# Mutational analysis of a minibinder against a helix-turn-helix protein

The target was the helix-turn-helix type 11 domain-containing protein.

Target sequence: MVDPGRETQYTESDVIEVFRDRTDYAEPLTASEVAEQLGCSRRTALNRLHDLQDETDVTSKKVGGRSRVWWIPVRMDG

Starting minibinder sequence: SERERQIRILLSKVKYEQIGSVLLFRVPFKGRTYVVLVATSTRPGKGLEHSIIKIFDYNDTISPKRAARLLKKIVKHLKSQ

Computed backbone of the complex, before any changes:
Amino acid sequence: MVDPGRETQYTESDVIEVFRDRTDYAEPLTASEVAEQLGCSRRTALNRLHDLQDETDVTSKKVGGRSRVWWIPVRMDG
Amino acid sequence: SERERQIRILLSKVKYEQIGSVLLFRVPFKGRTYVVLVATSTRPGKGLEHSIIKIFDYNDTISPKRAARLLKKIVKHLKSQ
């Protein structure tokens, strides 16, 4: 269904849907996890995630030497 | 629930950062430092037992099954201190 060989075919909207499909909206995902769900390369997913971070509220945090997680932040109310 | 108890032990024993609905713990254990992420549910009425837990070694994500076993060991260690 998805055309995994075309970088321009994976929009920011497609990436946002990965987060909204997997769990509650705040689940932190690696670029590899996003890529797996989209059916694209890790590099393609990473490029889209960086675009989202620049343009939206999508947030990331480095969690190790080579690992970064990404999520859509939501407010925590007690 | 077991998940809720584990998270409460982390909150009481380990320094953490809160970034929205995500809590980030840096846990020294057996000569390594693990990053434990707790993503709490954003849905109304859901408690800590519905949280998503991910654990990272320095360079690698630990699989969910191994992460669950590792977390049990970490929490047991923290309780013994």
């Amino acid at each position: 269904m998805v055309d995994p060989g075309r970088e321009t075919q994976y929009t920011e909207s497609d990436v946002i849907e990965v987060f909204r499909d997997r769990t509650d909206y705040a689940e932190p995902l690696t670029a590899s996890e996003v890529a797996e769900q989209l059916g694209c390369s890790r590099r393609t997913a990473l490029n889209r995630l960086h675009d989202l971070q620049d343009e939206t509220d999508v947030t990331s945090k480095k969690v190790g030497g080579r690992s970064r997680v990404w999520w859509i932040p939501v407010r925590m109310d007690g | 629930s077991e998940r809720e108890r584990q998270i409460r032990i982390l909150l009481s024993k380990v320094k953490y950062e809160q970034i929205g609905s995500v809590l980030l713990f840096r846990v020294p254990f057996k000569g390594r430092t693990y990053v434990v992420l707790v993503a709490t549910s954003t849905r109304p009425g859901k408690g800590l037992e519905h949280s998503i837990i991910k654990i990272f070694d320095y360079n690698d994500t630990i699989s969910p099954k191994r992460a669950a076993r590792l977390l049990k060991k970490i929490v047991k260690h923290l309780k013994s201190q």

Every structure and binding outcome below came from computational prediction of the interface, not from measurement.

## 1. L37Y

The first step replaced binder L37, a strand residue resting on target P28, V63 and V69, with tyrosine. The mutation was predicted to diminish binding, and the starting design remained the incumbent. No reliable pose emerged, possibly because tyrosine was too large for this nonpolar patch.

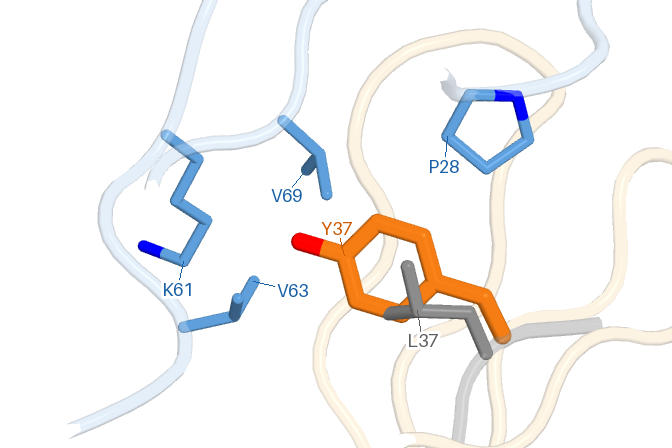
Binder L37Y with target P28, K61, V63 and V69, showing the old side chain in gray, the new one in orange and target residues in blue. These views use one predicted model apiece and draw its polar contacts as dashes; the text follows the consensus of the predictions, so the two can differ.

## 2. E17N, Q18R and D60V

In the binder's first strand, E17 formed a salt bridge with target K61 and Q18 grazed target M76, while loop residue D60 brushed target S67. The variant was predicted to bind worse and was dropped. It could not be placed with confidence. Losing the charge pair was a plausible cause, although no mutation was isolated.

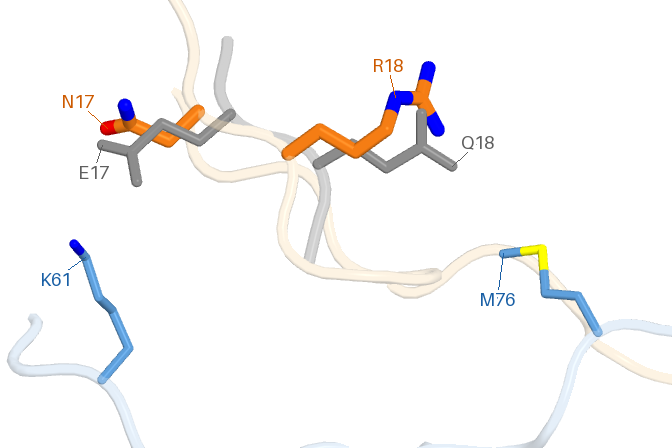
Binder E17N and Q18R with target K61 and M76.

## 3. G20M, K54I and F56I

Binder K54, in the fourth strand, made salt bridges with target E27 and E33 and a hydrogen bond to the target P28 backbone. Nearby F56 lay against target V63 and V69, and loop residue G20 skimmed target V74 and M76. Predicted affinity decreased sharply, so the incumbent stayed. The pose was uncertain. Removing the lysine's polar network probably hurt, but either other mutation could have contributed.

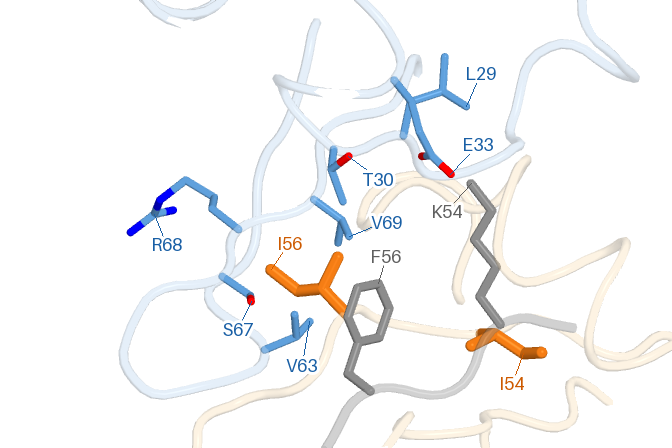
Binder K54I and F56I, overlaid on the earlier design's pose, with target L29, T30, E33, V63, S67, R68 and V69.

## 4. R26L

In the second strand, binder R26 held its positive charge close to that of target K61. Leucine here was predicted to destabilize the complex greatly and was not kept. The model gave no dependable pose, and the contacts did not explain why removing an apparent repulsion was costly. The arginine may have supported the binder's own fold.

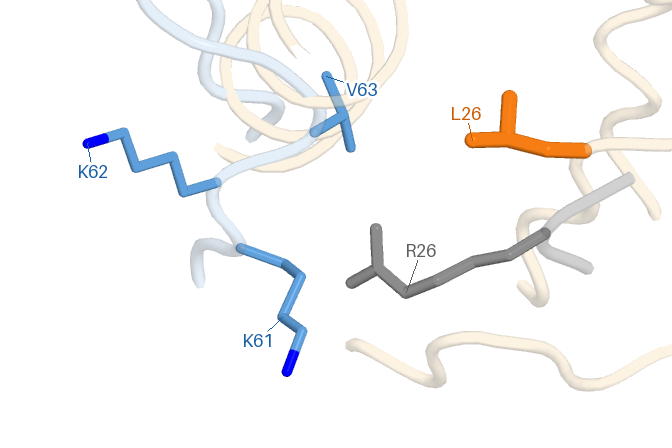
Binder R26L, overlaid on the earlier design's pose, with target K61, K62 and V63.

## 5. R43K

Binder loop residue R43 had no consistent contact with the target. With lysine in its place, predicted affinity was essentially unchanged, and the incumbent was retained. K43 formed a hydrogen bond to the target T23 backbone, which perhaps added little because water competes for such bonds.

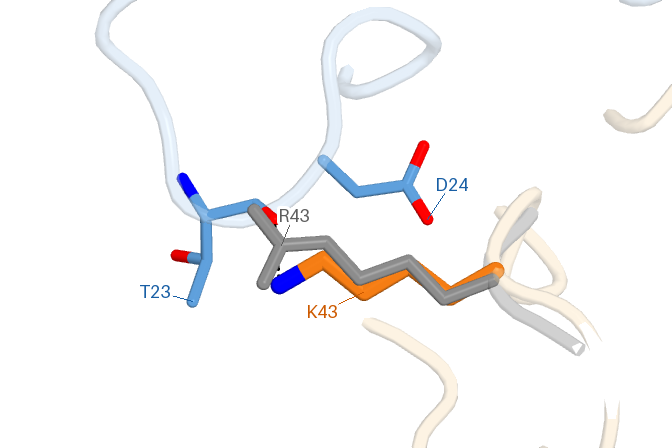
Binder R43K with target T23 and D24.

## 6. L24F

Binder L24, in the second strand, leaned on target K61 alone. Phenylalanine was predicted to boost binding, and this variant became the incumbent. F24 kept that contact and also reached target V63, V69 and W71. The ring probably covered a hydrophobic surface on the target's strands that leucine had left partly open.

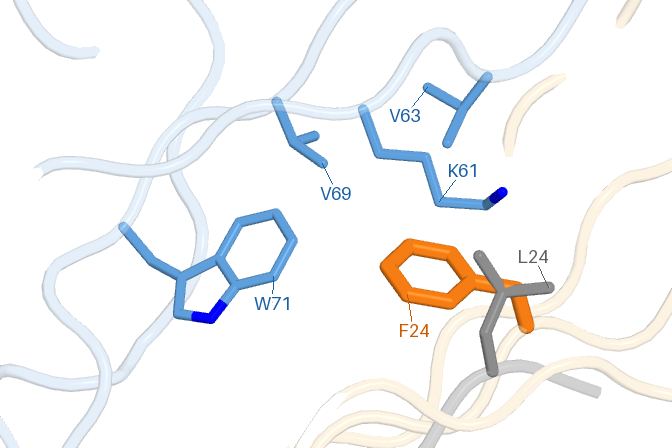
Binder L24F with target K61, V63, V69 and W71.

## 7. A39M, R43N and K54F

In the incumbent, third-strand A39 lightly touched target P28, and R43 grazed target T23 and D24. Binder K54 still engaged target E27, E33 and the P28 backbone. The combination was predicted to bind far worse and was discarded. No trustworthy pose was obtained. As in step 3, a large loss accompanied a nonpolar residue at position 54, which suggested a need for charge there without proving it.

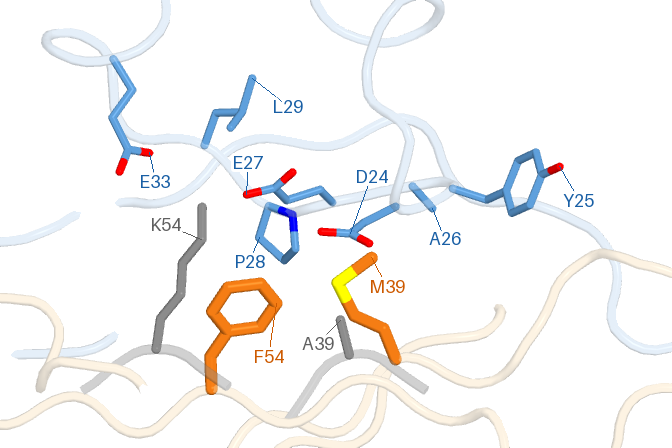
Binder K54F and A39M with target D24, Y25, A26, E27, P28, L29 and E33.

## 8. V35D and T61M

Binder V35, in the third strand, sat against target V63, while binder loop residue T61 only brushed target T30 and S67. Together the mutations were predicted to stabilize the complex, and both were carried forward.

D35 stayed against target V63 and added a hydrogen bond to the target G64 backbone, a natural partner for a carboxylate. Binder M61 reached target E33. Elsewhere, hydrogen bonds appeared from the binder's I19 backbone to target W71 and from binder S41 to target D24. Either mutation could have accounted for the gain.

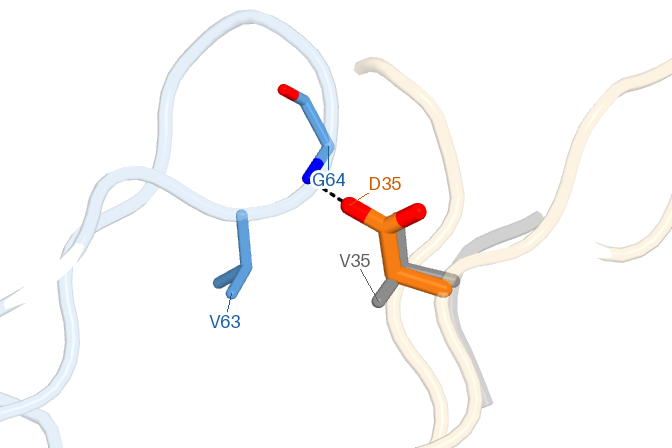
Binder V35D with target V63 and G64.

## 9. S12E, L37V and Y58K

Binder helix residue S12 made no lasting target contact, whereas L37 covered target P28, V63 and V69. Loop residue Y58 lay along target G65 and R66, joined to them by backbone hydrogen bonds. The variant was predicted to bind about as well as the incumbent and was not adopted.

E12 likewise found no steady partner, and V37 only grazed target P28 and V63. K58 lost the ring's packing but kept the backbone bonds. A new backbone bond between binder D57 and target G65 may have helped offset the loss of the hydrogen bonds at binder I19 and S41.

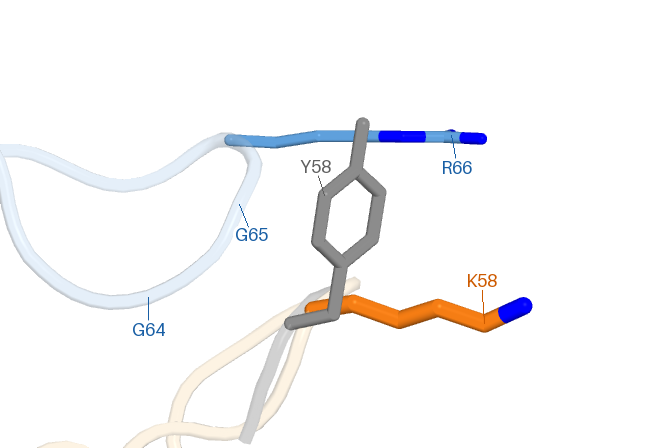
Binder Y58K with target G64, G65 and R66.

## 10. S41P

Binder S41 formed a hydrogen bond from its loop to target D24. Proline left predicted affinity about level, so the incumbent stood. P41 made only glancing contact with target D24 and M76, and the binder's I19 backbone bond to target W71 disappeared. Neither hydrogen bond therefore seemed essential.

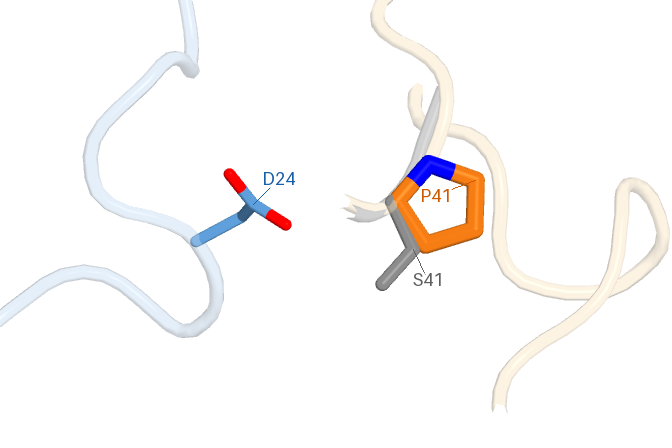
Binder S41P with target D24.

## 11. F24W, R43L and N59V

Binder F24 was seated on target K61, V63 and W71. In the binder's loops, R43 bonded to the target T23 backbone and N59 skimmed target R66 and S67. These mutations were predicted to diminish binding, and none was kept.

W24 contacted target K61, K62 and V63 but not W71, while L43 and V59 made only marginal contacts. Binder E17 lost its salt bridge, and binder V22 lost its packing against target W71. The larger indole may have disturbed its neighbors, although it was not tested alone.

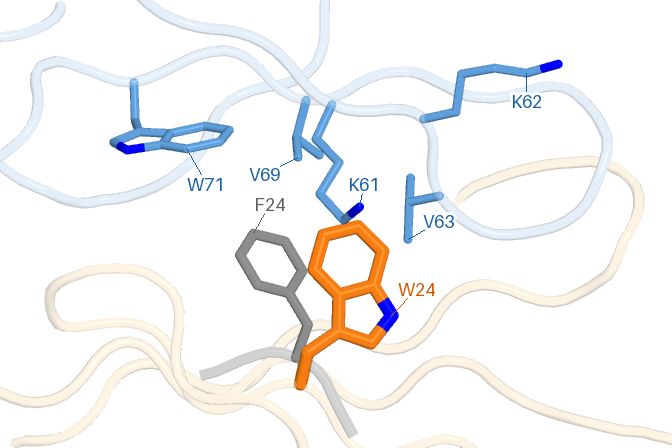
Binder F24W with target K61, K62, V63, V69 and W71.

## 12. I19V and D60E

Binder I19, in the first strand, met target W71 through both packing and a backbone hydrogen bond, and D60 lightly touched target S67. No clear change in binding was predicted, and the incumbent remained. V19 kept the packing without the hydrogen bond, E60 stayed peripheral, and binder S41 lost its bond to target D24. These conservative replacements apparently preserved what mattered.

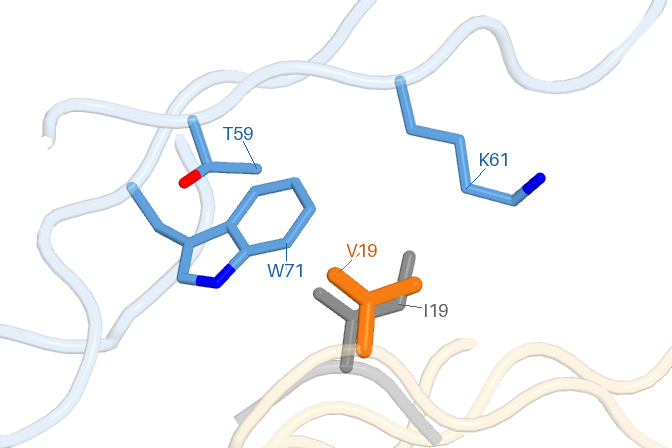
Binder I19V with target T59, K61 and W71.

## 13. V22A and K54R

Binder V22, in the second strand, nestled against target P28 and W71. K54 bridged target E27 and E33 and bonded to the target P28 backbone. Predicted affinity decreased, and the pair was rejected.

A22 retained only the contact with target W71. R54 kept both salt bridges, but lost the backbone bond and approached the like-charged target R22. Packing by binder L37 and M61 also receded. The cause could have been the smaller side chain at position 22, a poorer fit at position 54, or both.

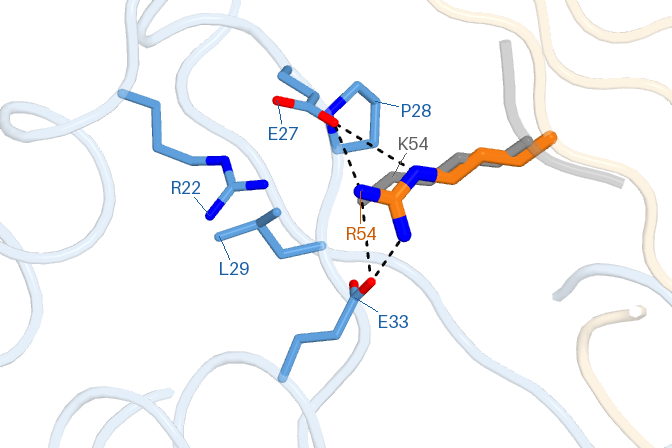
Binder K54R with target R22, E27, P28, L29 and E33.

## 14. L37V, T40L and S41P

Binder L37 rested on target P28, V63 and V69. In the following loop, T40 grazed target D24 and S41 formed a hydrogen bond to it. The variant was predicted to bind better and became the incumbent.

The contacts did not explain the gain. V37 only brushed target P28 and V63, L40 and P41 scarcely reached target D24, and binder I19 lost its backbone bond. S41P alone had been neutral, as had the combination containing L37V, so T40L or a joint effect on loop shape may have been responsible.

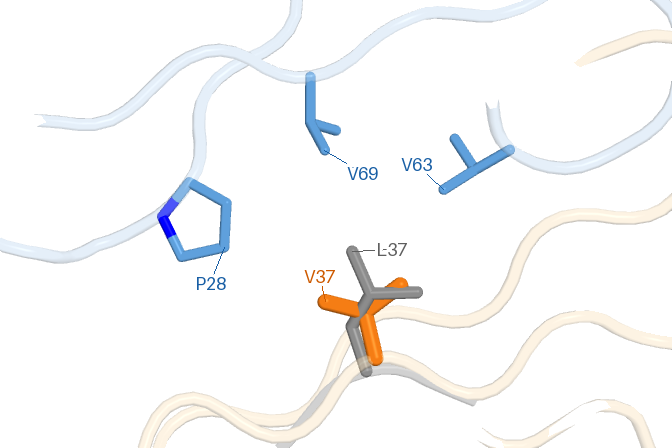
Binder L37V with target P28, V63 and V69.

## 15. E17T, R43K and M61F

Binder E17 paired with target K61, binder R43 bonded to the target T23 backbone, and binder M61 lay against target E33. The three mutations were predicted to destabilize the complex severely and were set aside.

T17 had no stable target contact, K43 kept the backbone bond, and F61 touched target T30 and E33. Because R43K had been neutral in step 5, the lost salt bridge was a likelier cause, though the bulkier F61 could not be excluded.

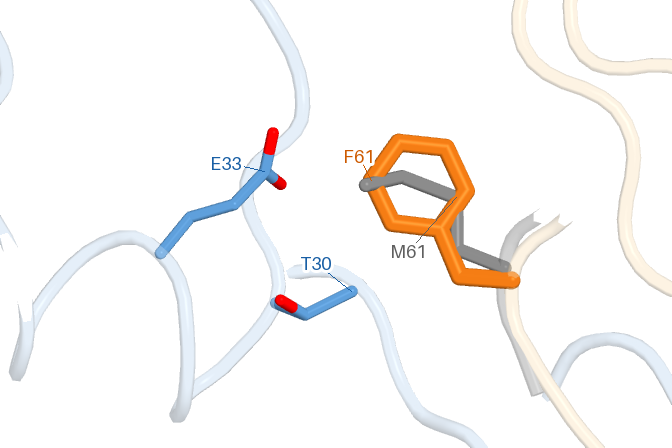
Binder M61F with target T30 and E33.

## 16. Y58K

Binder Y58 ran alongside target G65 and R66, making both packing contacts and backbone hydrogen bonds. Lysine was predicted neither to boost nor to diminish binding appreciably, and the incumbent was kept. The backbone bonds persisted, and binder D57 gained one to target G65. This loop seemed to rely more on its main chain than on the aromatic ring.

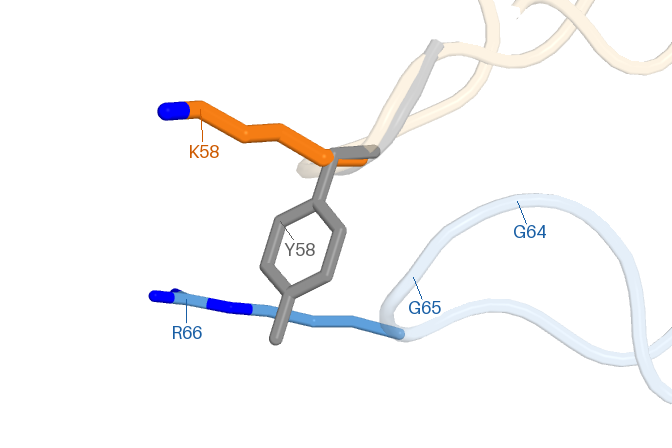
Binder Y58K with target G64, G65 and R66.

## Final design and target preferences

The best design was the incumbent from step 14, which carried L24F, V35D, L37V, T40L, S41P and T61M. It was predicted to bind far better than the starting design, with a confidently modelled interface.

Final sequence: SERERQIRILLSKVKYEQIGSVLFFRVPFKGRTYDVVVALPTRPGKGLEHSIIKIFDYNDMISPKRAARLLKKIVKHLKSQ

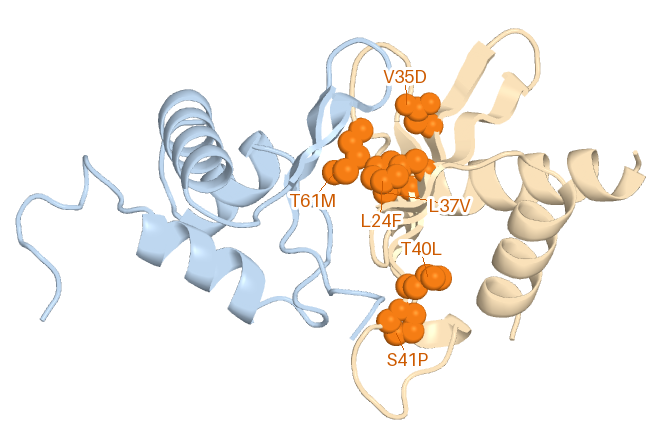
The final complex, with the target in pale blue, the binder in pale orange and side chains that differ from the start as orange spheres.

The predictions favored a hydrophobic face of binder strands over target P28, V63, V69 and W71. Phenylalanine at binder position 24 gave the only gain traced to a single mutation. It was accompanied by F56, V22 and a branched nonpolar residue at position 19.

Around this core, the favored designs kept binder E17 opposite target K61 and binder K54 between target E27 and E33. Every variant that altered either had lower predicted affinity, although each also carried other mutations. Binder D35, bonded to the target G64 backbone, was favored together with M61, as were V37, L40 and P41 as a group. Binder position 58 paired with the target backbone as either tyrosine or lysine, and position 43 accepted arginine or lysine.

The predictions argued directly against tyrosine at binder position 37 and leucine at 26. Less certainly, they disfavored tryptophan at 24, alanine at 22, neutral residues at 17 and replacement of K54, especially by a nonpolar side chain.